The site considered here, on a Tsi6 domain-containing protein from Acinetobacter, poses a mixed chemical problem. Its helices present aromatic, basic and amide side chains, while the adjoining loops are rich in asparagine and glutamate. A binder has to cover the nonpolar surfaces while replacing the hydrogen bonds that polar groups would otherwise make with water.

Target sequence: MKSSNPQKTDQFDQIILSRLLADDFAQPQIKDFDFYKERAVSQIQTAIHGIYKSNNQHEFTIAIAQANAFIDAAINFEFIDLTEKAKWLDDVAKAMRAQLIEESA

Starting antibody Fv: VH: EVQLVESGGGLVQPGGSLKLSCAASGFTFESYKMNWVRQAPGKGLEWVARIYTKILDYDTYYADSVKDRFTISRDDSKNTAYLQMNNLKTEDTAVYYCARGKKLNHIPFAYWGQGTLVTVSS VL: QTVVTQEPSLTVSPGGTVTLTCGSSTGAVTTGHSPNWVQQKPGQAPRGLIGSTSNRGSGTPARFSGSLLGGKAALTLSGVQPEDEAEYYCLLWYNNAWVFGGGTKLTVL

The predicted pose of the binder on its target:
Amino acid sequence: MKSSNPQKTDQFDQIILSRLLADDFAQPQIKDFDFYKERAVSQIQTAIHGIYKSNNQHEFTIAIAQANAFIDAAINFEFIDLTEKAKWLDDVAKAMRAQLIEESA
Amino acid sequence: EVQLVESGGGLVQPGGSLKLSCAASGFTFESYKMNWVRQAPGKGLEWVARIYTKILDYDTYYADSVKDRFTISRDDSKNTAYLQMNNLKTEDTAVYYCARGKKLNHIPFAYWGQGTLVTVSS
Amino acid sequence: QTVVTQEPSLTVSPGGTVTLTCGSSTGAVTTGHSPNWVQQKPGQAPRGLIGSTSNRGSGTPARFSGSLLGGKAALTLSGVQPEDEAEYYCLLWYNNAWVFGGGTKLTVL
């Protein structure tokens, strides 16, 4: 005597999984210190990527100013400390050198 | 010295495909974004595509005239950029140049290769 | 559709001064458009002369200067030499894309 259809069981599992992965399956996000700290750090990282991505002097200048502004805001709101600030400023300098200094083979 | 050498051009029928190569030497290729620019015979210059470096996840941009038909890529281990051209049209007939910028002066098309001719004709 | 407009041709005497202009169909040209100038001599590959409005490249003679003038980008050649006879392309930056002008053929007589 055969048991339940394995393919039918697999279909139920796939339906449940697709519901869990659906874009409309949202959970409340707790907006606490760690949530806003992650956003502040992400803004710094994105601004530093903007330095690397600059295609002209105008974009280069703006991207540096944005990176410095987001670092200043992050330290002012205590999302980062002085050690982390120094590391981010070093990353800005690294990005600036990458965009200004020609590299021979 | 900075050198860029394009290759892979030739005669192809409409609807065909070609892959161009840009062999680079004299600089740290992986640290530079790369562009393709074309020039139809007797006509002006037209920007085609740009590819960024690894730190920017090799992000790419295309002119509207070639979007979805052309793919720019690179292999940093071979110091080579590529332009895959699919569904070619007669208006794609041109000399294709690769170009590199100069960082200190923010000049995106400072160095050019000698170009490779692509002819799309029946 | 963005169009970048240049004079089709200009003539200048050796030692003279000439200004090439580069206009945008979208309005006044600004430093945000990052005007660039590229020189192409007959039968040769192009080379970059000026980037980011006014920055001269390596090997760009001092007689070439870039600026903004009257809502357009401008390339001024002061003390023009016979070897400056070439086609000059400007290009403008529009949100991740470069758009070339049609080029100016400069004749030195």

Residues are numbered sequentially along each chain. All structures and changes in binding described here come from computation, not from experiment.

## Trial 1: heavy K103S

When heavy K103S is introduced, the predicted complex is weaker. In CDR-H3, heavy Lys103 lies against target Ala98, Gln99, Leu100 and Glu102 and hydrogen-bonds to the backbone of that alanine. Serine only grazes this stretch, and heavy Thr28 loses contacts with target Glu103 and Ser104. A new salt bridge from heavy Arg100 to target Glu103 does not compensate, suggesting that the reach of lysine matters. The starting design remains the current lead.

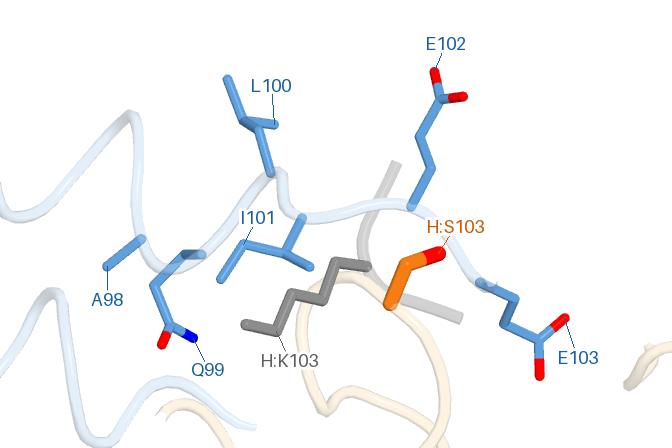
Heavy K103S beside target Ala98 through Glu103, with the old side chain gray, the new one orange and target residues blue. Throughout, dashed lines are the polar contacts of just the one model drawn; the text follows the consensus of the predictions, so the two can differ.

## Trial 2: heavy K102D

With heavy K102D, the binder is predicted to grip the target worse. This CDR-H3 lysine forms a salt bridge with target Glu102, whereas aspartate puts a negative charge near the same carboxylate. Repulsion is the likely cost, and neighboring heavy Lys103 also loses some packing. The lysine stays.

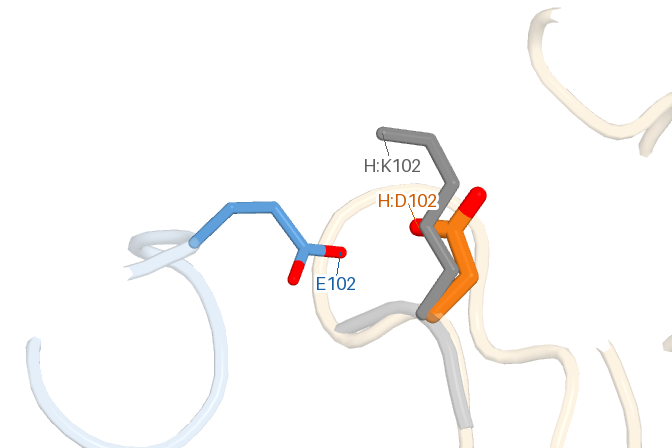
Heavy K102D with target Glu102.

## Trial 3: heavy Y52A

The binder receives heavy Y52A, and the computed outcome is a large decline in binding. Heavy Tyr52, in CDR-H2, rests against target Lys53 and hydrogen-bonds to target Asn55. The alanine variant cannot be placed reliably on the target, so its contacts are unknown, although removing the ring and hydroxyl plausibly sacrifices both interactions. The mutation is discarded.

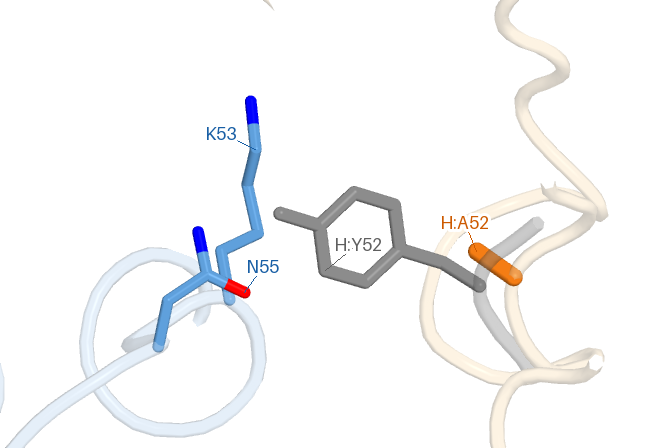
Heavy Y52A with target Lys53 and Asn55.

## Trial 4: heavy L56Y and light W93H

With heavy L56Y and light W93H in place, the binder is predicted to fall far below the current lead. Heavy Leu56 in CDR-H2 nestles against target His49, Tyr52 and Lys53. Light Trp93 in CDR-L3 contacts target Asn55 and Glu59, hydrogen-bonding to the latter. No dependable bound arrangement emerges for the variant. Tyrosine may crowd the helix, or histidine may cover too little surface, but the effects cannot be separated. Neither is kept.

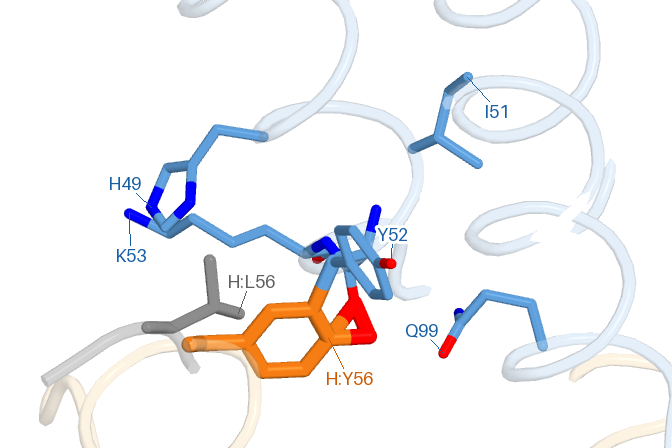
Heavy L56Y among target His49, Ile51, Tyr52, Lys53 and Gln99.

## Trial 5: light G32R and S34P

When light G32R and S34P are introduced into CDR-L1, the modelled complex is tighter. Light Gly32 hardly reaches target His58, but arginine lies against it and hydrogen-bonds through its own backbone to target Asn56. Proline retains the serine's packing against that asparagine and may stiffen the loop.

The heavy chain adjusts too: its Arg50 gains a hydrogen bond to target Asn55 as its Tyr52 loses one, and its Lys102 gives up the salt bridge. Better coverage of target His58 could contribute, though neither mutation is tested alone. Both enter the current lead.

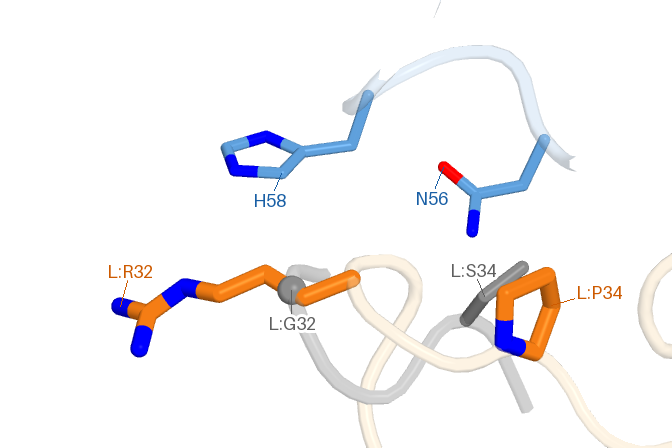
Light G32R and S34P with target Asn56 and His58.

## Trial 6: heavy R50T and R100K

With heavy R50T and R100K, the predicted grip on the target is worse. Heavy Arg50 in CDR-H2 hydrogen-bonds to target Asn55, and heavy Arg100 in CDR-H3 pairs with target Glu102. Neither replacement keeps a stable contact. Lysine preserves the charge but not the salt bridge, perhaps because that requires the longer, forked arginine. Either loss could explain the decline, and both arginines stay.

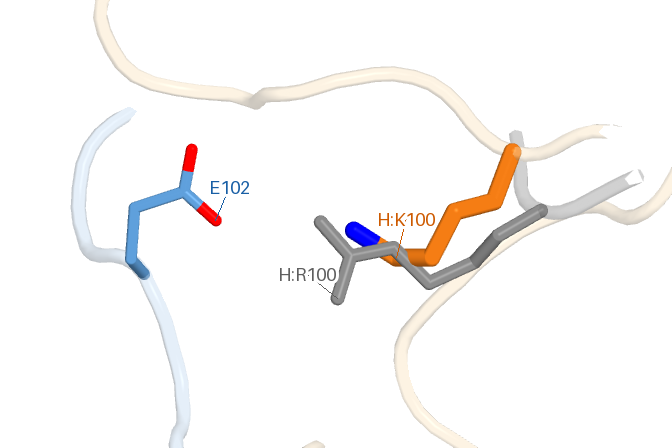
Heavy R100K with target Glu102.

## Trial 7: heavy T53F and light W93Y

Heavy T53F and light W93Y are made together, and predicted binding improves. In CDR-H2, heavy Thr53 has no persistent contact, whereas phenylalanine reaches target Tyr52. Light Tyr93 preserves the tryptophan's packing against target Asn55 and adds a hydrogen bond to it. Heavy Lys33 also bonds to that asparagine, while some contacts with target Glu103 lapse. The gain may reflect aromatic packing, better satisfaction of the amide, or both. The pair is carried forward.

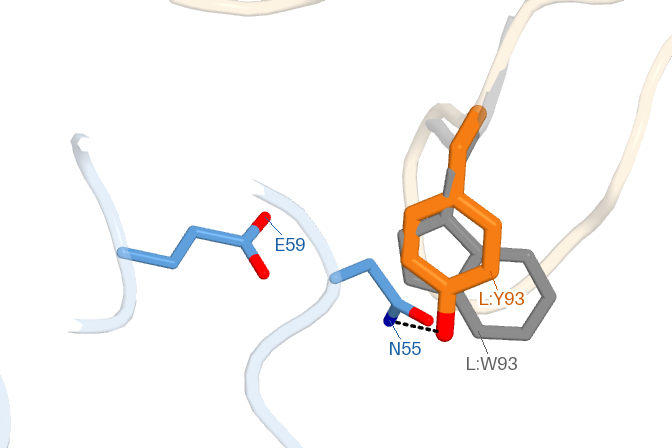
Light W93Y with target Asn55 and Glu59.

## Trial 8: heavy F53Y and light R32K

With heavy F53Y and light R32K in place, the binder roughly matches the current lead in predicted binding. Heavy Tyr53 still lies against target Tyr52 and adds hydrogen bonds to its backbone and to target Gln99. Light Lys32 reproduces the arginine's contacts with target Asn56 and His58. The added bonds may merely repay the cost of displacing water, or the mutations may offset each other. Neither is adopted.

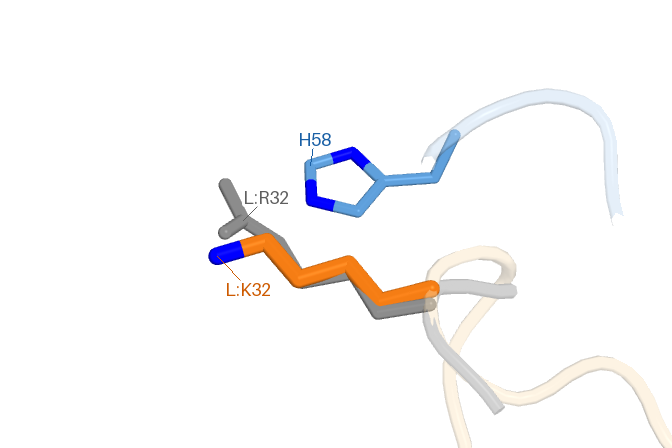
Light R32K with target His58.

## Trial 9: heavy I55N and L56N

When heavy I55N and L56N are introduced, the computed complex is weaker. Both original CDR-H2 side chains touch target Tyr52, and the leucine also covers target His49 and Lys53. The asparagines keep most of these contacts, but packing against target His49 gives way to a hydrogen bond with its backbone. This helix face probably prefers nonpolar cover to amides that are costly to dehydrate. The current lead stands.

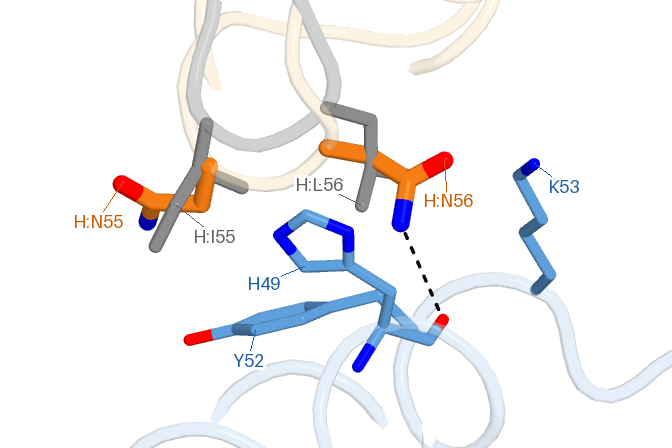
Heavy I55N and L56N with target His49, Tyr52 and Lys53.

## Trial 10: heavy K102N

With heavy K102N, the binder is expected to grip about as well as before. By now the lysine only brushes target Glu102, and asparagine makes similarly marginal contact with target Asn55 and Glu102. Read alongside heavy K102D, this suggests that a neutral residue is tolerated where an acidic one is not, although the backgrounds differ. Lysine is retained.

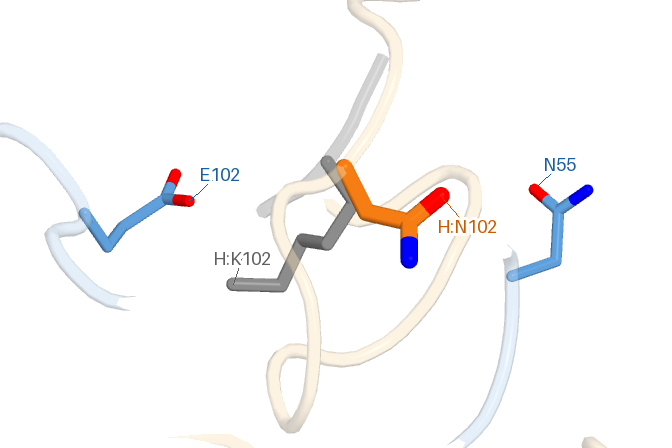
Heavy K102N with target Asn55 and Glu102.

## Trial 11: light H33N

The binder receives light H33N, and the predicted outcome is an improvement in binding. The CDR-L1 histidine makes no lasting contact, and asparagine only skims target Asn56. The contacts do not explain the gain, though an effect on loop shape is possible. The mutation joins the current lead.

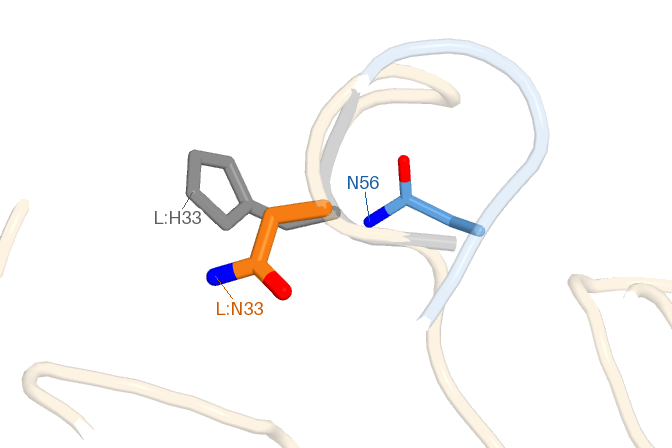
Light H33N with target Asn56.

## Trial 12: heavy N105G and light Y93W

With heavy N105G and light Y93W in place, the binder is predicted to underperform the current lead. Heavy Asn105 in CDR-H3 sits against target Gln57, hydrogen-bonding to its side chain and backbone, and glycine forfeits all of this. At light position 93, both rings simply rest against target Asn55 in this comparison. Losing the hold on target Gln57 is a plausible cause, but other contacts also lapse and the return to tryptophan may contribute. Both mutations are dropped.

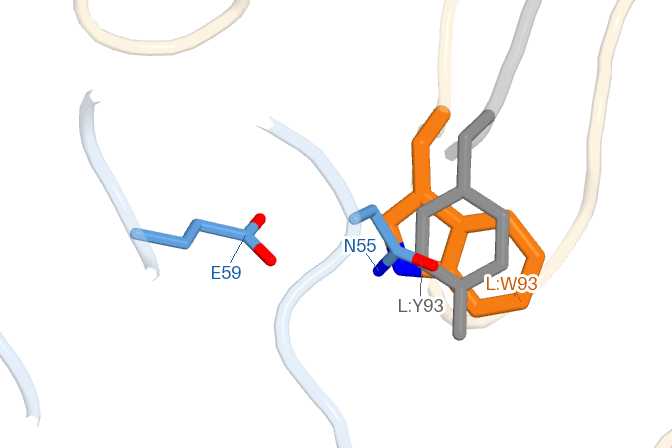
Light Y93W with target Asn55 and Glu59.

## Trial 13: heavy D57L

When heavy D57L is introduced, the modelled complex is about as tight as before. Neither side chain engages the target steadily from this CDR-H2 position. Elsewhere, heavy Tyr32 gains packing, heavy Lys103 loses some, and light Arg32 loses its backbone hydrogen bond to target Asn56, with no evident net effect. Aspartate stays.

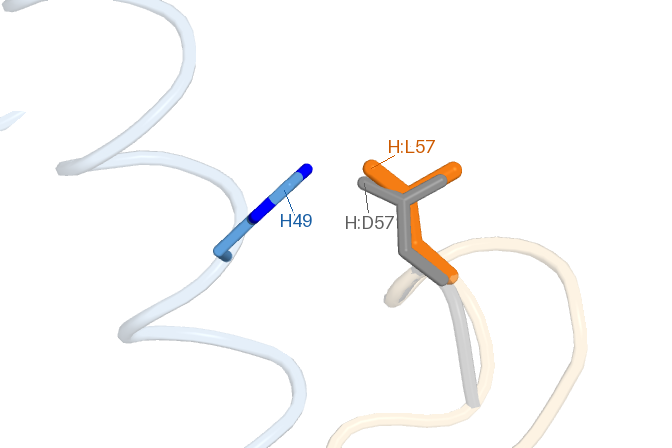
Heavy D57L with target His49.

## Trial 14: light N95S

With light N95S, the predicted grip is essentially unchanged. Neither residue at this CDR-L3 position makes sustained contact with the target, which probably explains why the exchange matters so little. It is not carried forward.

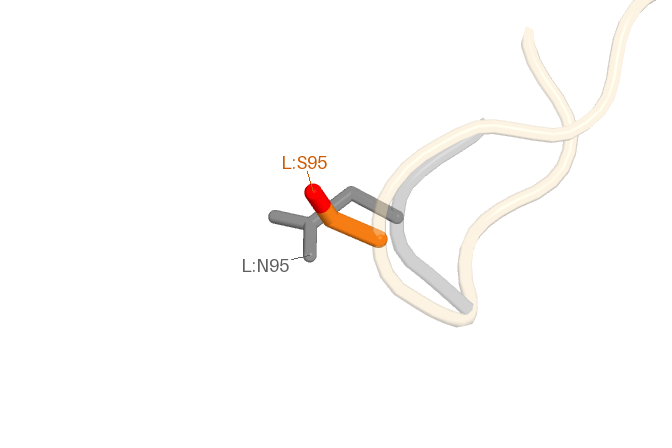
Light N95S, with no target residue near enough to be drawn.

## Trial 15: light R32Y and Y93S

Light R32Y and Y93S are made together, and computed binding declines. Light Tyr32 still covers target His58 but lacks the backbone hydrogen bond to target Asn56, while light Ser93 loses contact with target Asn55. Because the same hydrogen bond disappears without a net penalty in trial 13, the missing ring at light position 93 is the likelier cause, though it is not isolated. Neither mutation is kept.

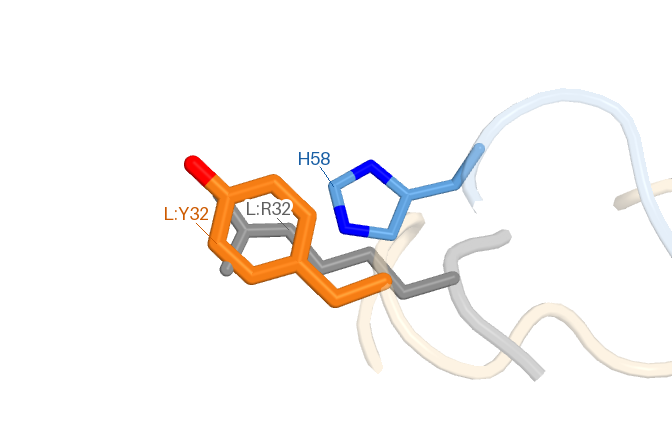
Light R32Y with target His58.

## The resulting design and the preferences of the site

The best design overall is the one from trial 11. It carries heavy T53F and light G32R, H33N, S34P and W93Y, and is predicted to bind far better than the start, with a confidently modelled interface.

Final sequence: VH: EVQLVESGGGLVQPGGSLKLSCAASGFTFESYKMNWVRQAPGKGLEWVARIYFKILDYDTYYADSVKDRFTISRDDSKNTAYLQMNNLKTEDTAVYYCARGKKLNHIPFAYWGQGTLVTVSS VL: QTVVTQEPSLTVSPGGTVTLTCGSSTGAVTTRNPPNWVQQKPGQAPRGLIGSTSNRGSGTPARFSGSLLGGKAALTLSGVQPEDEAEYYCLLYYNNAWVFGGGTKLTVL

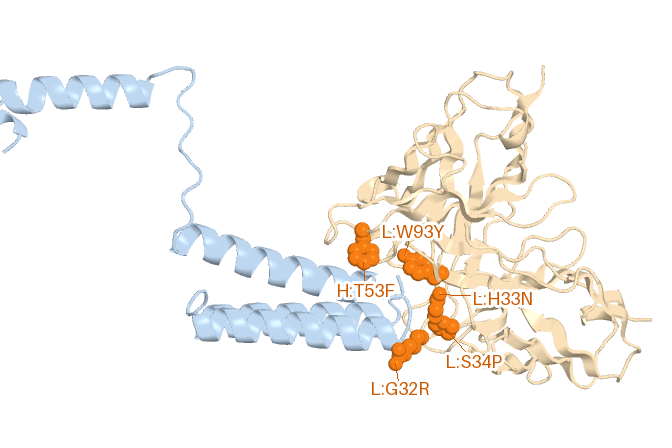
The final complex, with the target pale blue, the binder pale orange and side chains that differ from the start as orange spheres.

Along the target helix bearing His49, Tyr52 and Lys53, the predictions favor aromatic residues at heavy positions 52 and 53 and aliphatic ones at heavy 55 and 56, with heavy Asp59 pairing with target Lys53. Around target Ala98 through Glu103, they favor long basic side chains, notably heavy Arg100 and Lys103, supported by hydrogen bonds from CDR-H1. Across target Asn55 through His58, they favor an amide at heavy 105, tyrosine at light 93, and arginine or perhaps lysine at light 32, followed by asparagine and proline. Many of these preferences rest on paired mutations, and light H33N is the only gain obtained alone.

The predictions argue against an acidic residue at heavy 102 and against truncating heavy Tyr52 or Lys103. Less directly, they disfavor polar replacements at heavy 55 and 56, small residues at heavy 105 or light 93, and the combination of heavy L56Y with light W93H. Extra hydrogen bonds do not by themselves ensure tighter predicted binding, particularly when they replace nonpolar packing.